# Reading a nanobody interface on tryptophan synthase

The surface in question is a set of helices and an adjoining loop on the tryptophan synthase alpha chain of Chlorobium luteolum. It is rich in charged side chains, with a few leucines among them, and the binder covering it is a 113-residue nanobody. All structures and binding outcomes here come from computation, and none has been measured.

Target sequence: MTQKKENRITARLREDRKLLLAYYMPEFPVAGSTLPVLEALQDGGADIIELGIPFSDPVGDGPVIQNAAHIAIRNGVSVRSLLELVRKARAGEGCRKITVPILLMGYSNPLIAYGGDCFLHDAVKAGVDGLLIPDLPPEESADFLQRAKSLGLTVVYLISPVTPPERIEWIDSLSTDFSYCLAVNATTGTAKLADASTEASVDRYLERVRLHARKKFVVGFGIRDRARVEHMWRLADGAVVGTALLEHIAGAPNPGEAARRAGEFWRGLR

Starting nanobody: QVQLQESGGGLVQPGGSLRLSCAASGTDRILLTLGWYRQAPGKERELVASITSVGETKYAESVEGRFTISRDNVKNTLYLQMNSLKPEDTAMYYCRDYGTLSWGQGTQVTVSS

Numbering runs sequentially along each chain, without an antibody scheme. At the start, the nanobody's CDR1 loop lies over the target's Glu207, Arg210, Arg234 and Leu235. CDR2 meets Glu169, Glu207 and Leu211, while CDR3 reaches Arg210 and the loop bearing Asp16, Arg17 and Lys18. Every replacement is made in the nanobody, and each variant is built from and compared with the best design so far.

## 1. T52V+K58Y+G99D

Q: In CDR2, Thr52 rests against the target's Glu207 and Leu211, and Lys58 lies on Leu211 and forms a salt bridge with Glu169. Gly99 in CDR3 skims Lys18, Trp233 and Arg234. What does T52V+K58Y+G99D do?

A: The variant is far less likely to bind, by the model, which cannot place it reliably. Tyrosine cannot keep the salt bridge, a plausible cost, but the three replacements cannot be separated. The starting design stays.

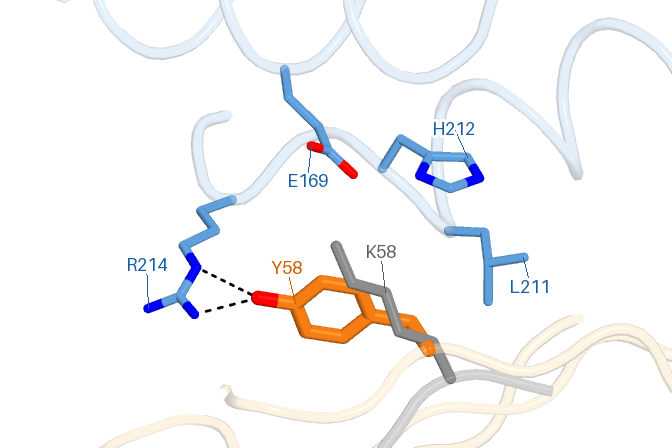
K58Y near the target's Glu169, Leu211, His212 and Arg214, with the old side chain gray, the new one orange and target residues blue. The close-ups each come from a single predicted structure, whose polar contacts are dashed; the text goes by what most predictions agree on, which may be fewer bonds.

## 2. R29E+T33V

Q: In CDR1, Arg29 sits against a like charge, the target's Arg234. Thr33 hydrogen-bonds to Glu207 and touches Arg210. How does R29E+T33V fare?

A: It is predicted to strengthen binding, and both replacements are carried forward. Glu29 forms a salt bridge with Arg234, while Val33 lies against Glu207 and Arg210 without the hydrogen bonds. Turning repulsion into attraction is a likely benefit, although neither replacement is tested alone.

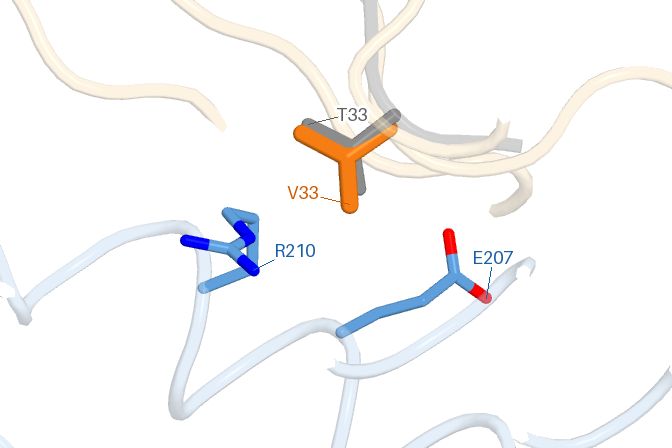
T33V beside the target's Glu207 and Arg210.

## 3. E29P

Q: The nanobody's Glu29 now pairs with the target's Arg234. What follows from E29P?

A: The modelled interface deteriorates sharply, so Glu29 stays. Pro29 makes no lasting contact, though the neighboring Ile30 comes to lean on Arg234. Proline probably costs both the side chain's reach to that arginine and some freedom in the loop's backbone.

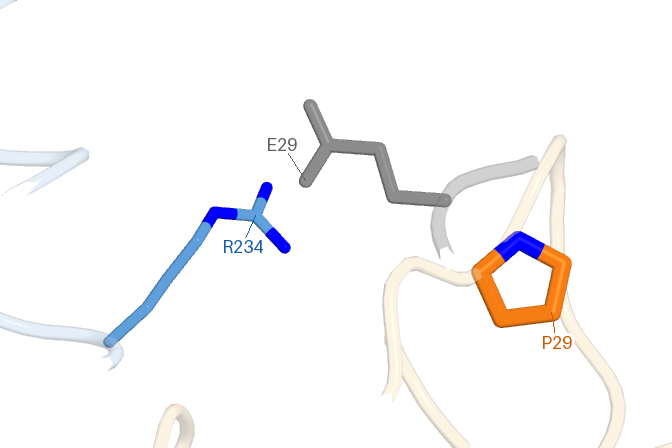
E29P with the target's Arg234.

## 4. L101T

Q: Leu101 in CDR3 lies against the target's Arg17 and Lys18. What happens with the smaller, more polar side chain of L101T?

A: The variant is predicted to bind more weakly, and Leu101 is retained. Thr101 touches Asp16 and Arg17 but no longer Lys18, and the nanobody's Arg96 loses its salt bridge to Asp16. Arginine and lysine have long hydrocarbon stems, which leucine seems better able to cover.

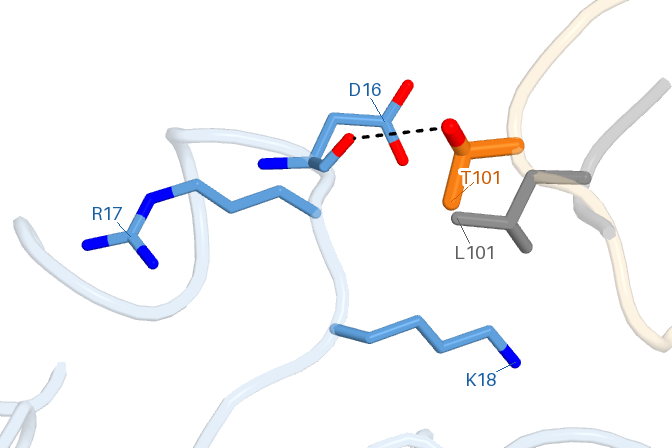
L101T by the target's Asp16, Arg17 and Lys18.

## 5. S53Y+Y98A+L101K

Q: Ser53 in CDR2 hydrogen-bonds to the target's Glu207 through backbone and side chain. Tyr98 in CDR3 touches Arg210 and makes a backbone hydrogen bond with Lys18, while Leu101 covers Arg17 and Lys18. Where does S53Y+Y98A+L101K lead?

A: It is strongly disfavored by the calculation and is set aside. No dependable binding arrangement emerges. Crowding at Glu207, lost aromatic contact with Arg210 and added positive charge beside the basic loop could each contribute.

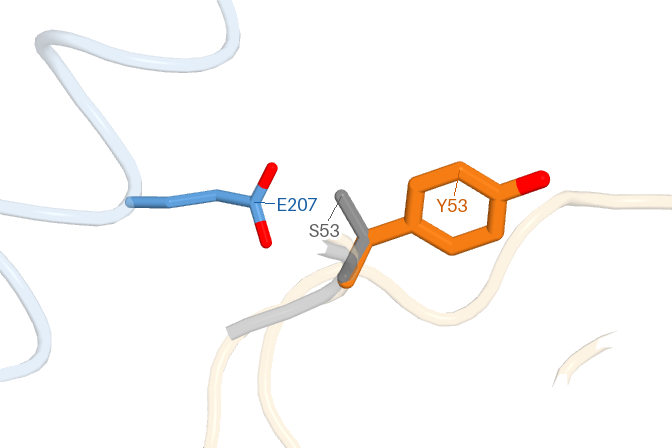
S53Y near the target's Glu207, with the variant overlaid on the earlier design's pose.

## 6. E29D+S50F+G99D

Q: Glu29 bridges to the target's Arg234, Ser50 in CDR2 just brushes Leu211, and Gly99 now has a backbone hydrogen bond with Lys18. What is the effect of E29D+S50F+G99D?

A: Binding is predicted to weaken greatly, with no trustworthy placement, and nothing is kept. G99D also appears in variant 1, so aspartate may fit poorly here despite the nearby positive charges. Both variants carry other replacements, which leaves that uncertain.

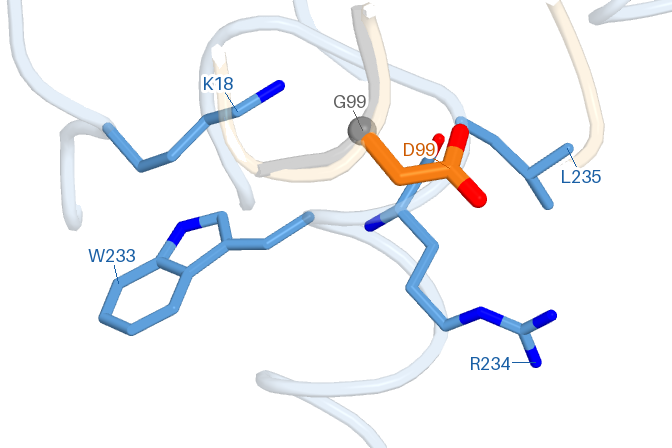
G99D among the target's Lys18, Trp233, Arg234 and Leu235, overlaid on the earlier design's pose.

## 7. E56L+L101K

Q: Glu56 in CDR2 has only a glancing contact with the target's Leu211, while Leu101 sits on Arg17 and Lys18. How does the model judge E56L+L101K?

A: This variant is much less likely to bind and is dropped. Its position on the target is unresolved. As in variant 5, lysine would sit beside two positive residues, making repulsion a reasonable but unproven explanation.

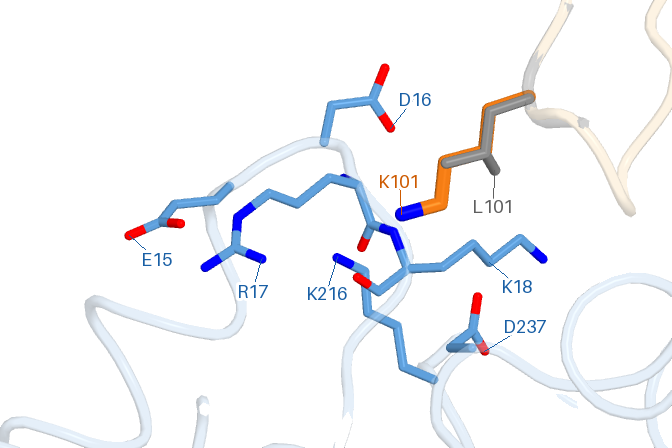
L101K overlaid on the earlier design's pose, near target residues including Asp16, Arg17 and Lys18.

## 8. S50K

Q: The short side chain of Ser50 scarcely reaches the target's Leu211. What comes of lengthening and charging it with S50K?

A: The modelled interface improves greatly, and this becomes the best design so far. Lys50 lies along Leu211 and hydrogen-bonds to the backbone of Arg210 and Ala213. These residues lie where a helix gives way to a loop, and such helix ends expose carbonyl oxygens. Lysine probably suits the spot because its stem covers the leucine while its amino group reaches those oxygens.

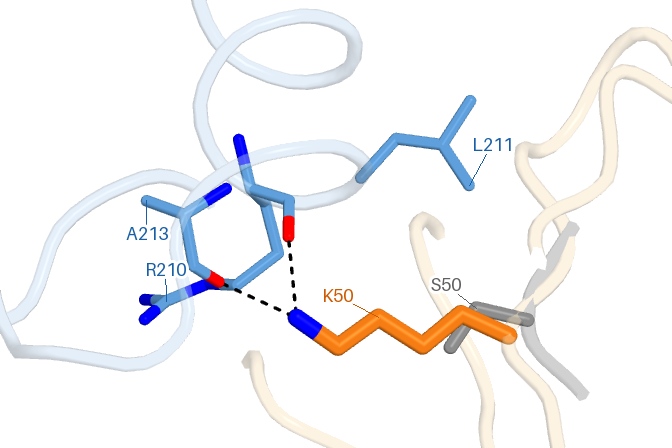
S50K with the target's Arg210, Leu211 and Ala213.

## 9. I30P+L32Y+G99A

Q: In CDR1, Ile30 makes a backbone hydrogen bond with the target's Arg234, and Leu32 contacts Glu207, Arg234 and Leu235. Gly99 has its backbone bond to Lys18. What does I30P+L32Y+G99A bring?

A: The variant is predicted to bind more tightly, and all three replacements are adopted. Pro30 preserves the backbone bond. Tyr32 keeps leucine's partners and also touches and hydrogen-bonds to Asp203. Ala99 rests on Arg234 in place of the bond to Lys18, and Glu29 now lies against Arg234 rather than bridging to it. Tyrosine's longer reach and a stiffer loop may both help, but the credit belongs to the combination.

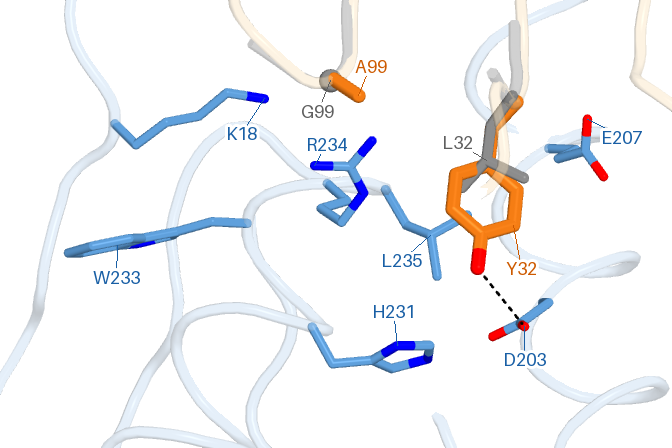
L32Y and G99A amid target residues including Lys18, Asp203, Glu207, Arg234 and Leu235.

## 10. K58R+R96K+Y98K

Q: Lys58 pairs with the target's Glu169 and touches Leu211. Arg96 in CDR3 now only grazes Asp16, and Tyr98 contacts Arg210 and bonds to Lys18. What results from K58R+R96K+Y98K?

A: The calculation disfavors it heavily, so the best design so far is unchanged. Arg58 keeps the salt bridge and adds a hydrogen bond to the backbone of His212, while Lys96 has no stable partner. Lys98 retains its backbone bond but brings positive charge close to Arg210. That repulsion, with the loss of the ring, may outweigh anything gained.

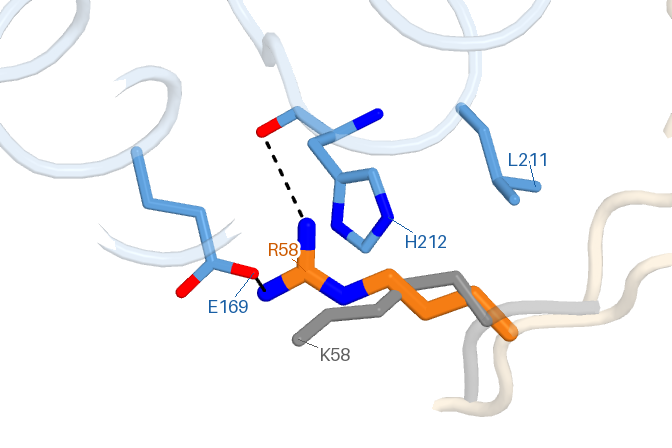
K58R beside the target's Glu169, Leu211 and His212.

## 11. E29D+S53A+Y98P

Q: Glu29 leans on the target's Arg234, Ser53 hydrogen-bonds to Glu207, and Tyr98 meets Lys18 and Arg210. How does E29D+S53A+Y98P compare?

A: Predicted binding is far weaker, and the variant is discarded. Asp29 gains a salt bridge with Arg234, and Pro98 keeps tyrosine's partners, but Ala53 retains only the backbone bond to Glu207. The missing serine hydroxyl or aromatic ring may be responsible. A new salt bridge does not guarantee a better modelled interface.

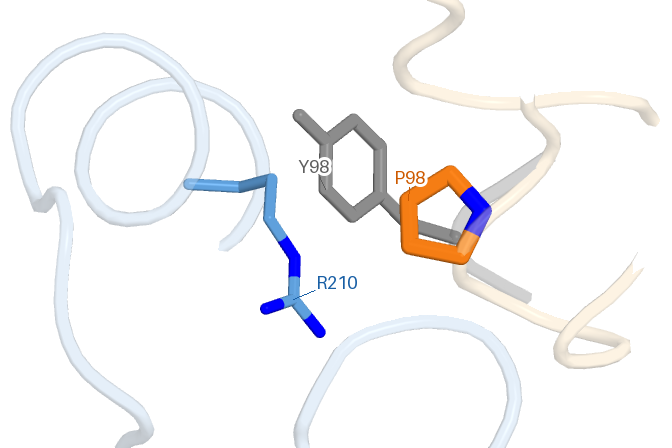
Y98P next to the target's Arg210.

## 12. E29Y+K50D+I51V

Q: Glu29 touches the target's Arg234, and Lys50 lies on Leu211 while bonding to the backbone of Arg210 and Ala213. Ile51 in CDR2 is marginally in contact with Leu211. What about E29Y+K50D+I51V?

A: By the model, binding becomes much less likely, and no convincing complex forms. Aspartate is short and cannot donate lysine's hydrogen bonds, so K50D is a natural suspect, though it is not isolated. None of the three is kept.

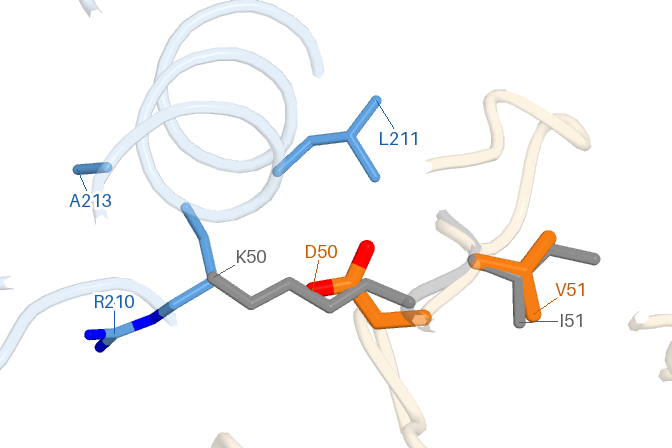
K50D and I51V near the target's Arg210, Leu211 and Ala213, overlaid on the earlier design's pose.

## 13. E56M

Q: Glu56 lies at the fringe of the target's Leu211. What does the uncharged side chain of E56M do?

A: Predicted binding is about the same, and Glu56 stays. Met56 also just skims Leu211, so this position seems to contribute little. That adds to the suspicion of L101K in variant 7, although leucine at position 56 is never tested alone.

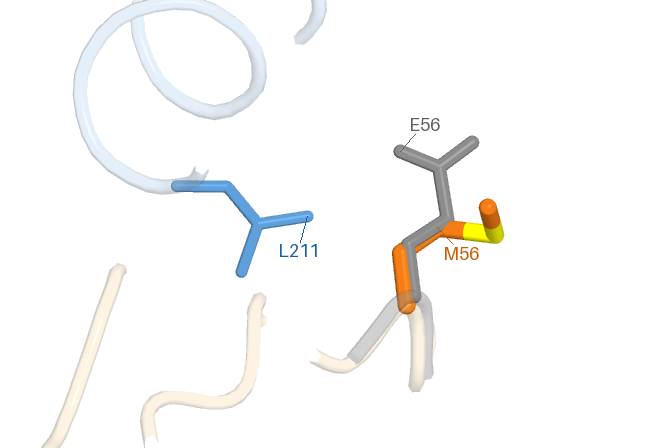
E56M near the target's Leu211.

## 14. V54S

Q: Val54 in CDR2 makes faint contact with the target's Arg204. What is the outcome of V54S?

A: The modelled interface is essentially unchanged, and Val54 remains. Ser54 has no persistent contact with the target, which suggests that valine's light touch matters little.

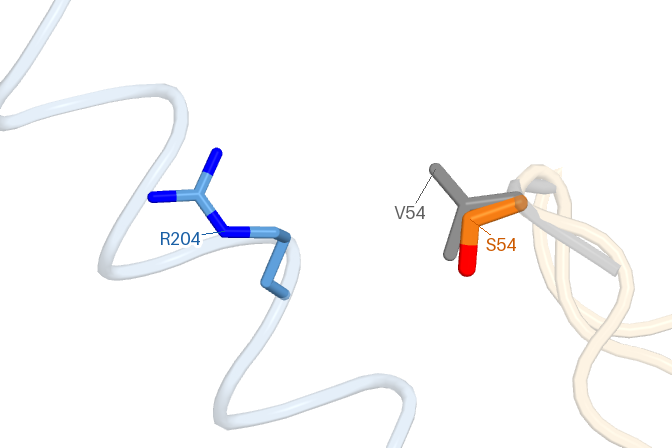
V54S near the target's Arg204.

## 15. E29L+K50S+K58N

Q: Glu29 rests on the target's Arg234. Lys50 and Lys58 both lie against Leu211, the first bonding to nearby backbone and the second pairing with Glu169. How does E29L+K50S+K58N turn out?

A: It is predicted to weaken binding substantially and is not adopted. Leu29 still touches Arg234. Asn58 stays on Leu211 and bonds to its backbone but loses the salt bridge, while Ser50 gives up lysine's hydrogen bonds and hardly reaches Leu211. Reversing the large predicted gain of variant 8 probably explains part of the decline.

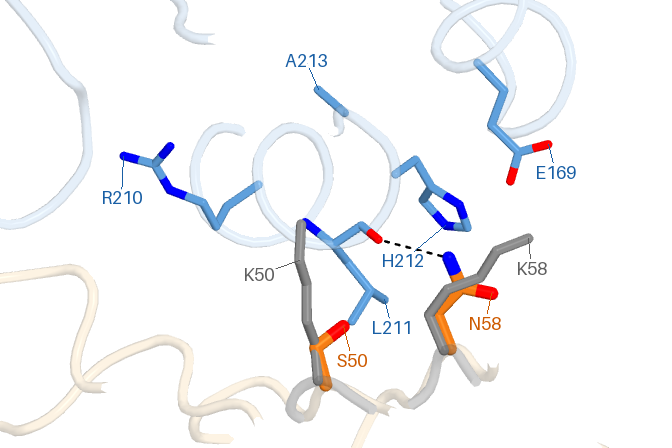
K58N and K50S with the target's Glu169, Arg210, Leu211, His212 and Ala213.

## The resulting design

The best design overall is variant 9, which carries R29E+I30P+L32Y+T33V+S50K+G99A. It is predicted to bind far more tightly than the starting nanobody, and its interface is modelled with confidence.

Final nanobody: QVQLQESGGGLVQPGGSLRLSCAASGTDEPLYVLGWYRQAPGKERELVAKITSVGETKYAESVEGRFTISRDNVKNTLYLQMNSLKPEDTAMYYCRDYATLSWGQGTQVTVSS

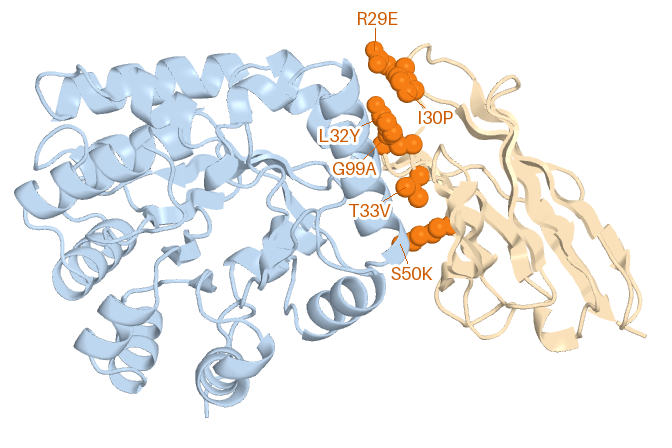
The whole final complex, with the target pale blue, the nanobody pale orange and side chains that differ from the start as orange spheres.

## What this target wants from a binder

The predictions favor long, positive side chains in CDR2 around the target's Leu211. The clearest case is Lys50, which reaches the backbone of Arg210 and Ala213, and Lys58 adds a salt bridge to Glu169. The target's Glu207 is met by the small hydrogen-bonding Ser53, with Thr52 and Val33 against it. Positions 54 and 56 appear tolerant, within the replacements tried.

Around the target's Arg234, the favored design has Glu29, Pro30 and the small Ala99, with Tyr32 extending to Asp203. Elsewhere it covers basic residues with uncharged side chains, placing Tyr98 on Arg210 and Leu101 on Arg17 and Lys18.

Single replacements argue against proline at position 29 and threonine at 101, and favor lysine over serine at 50. Combined replacements suggest, less firmly, avoiding positive charge at 29, 98 and 101, aspartate at 50 and 99, and loss of the serine at 53 or the charge at 58.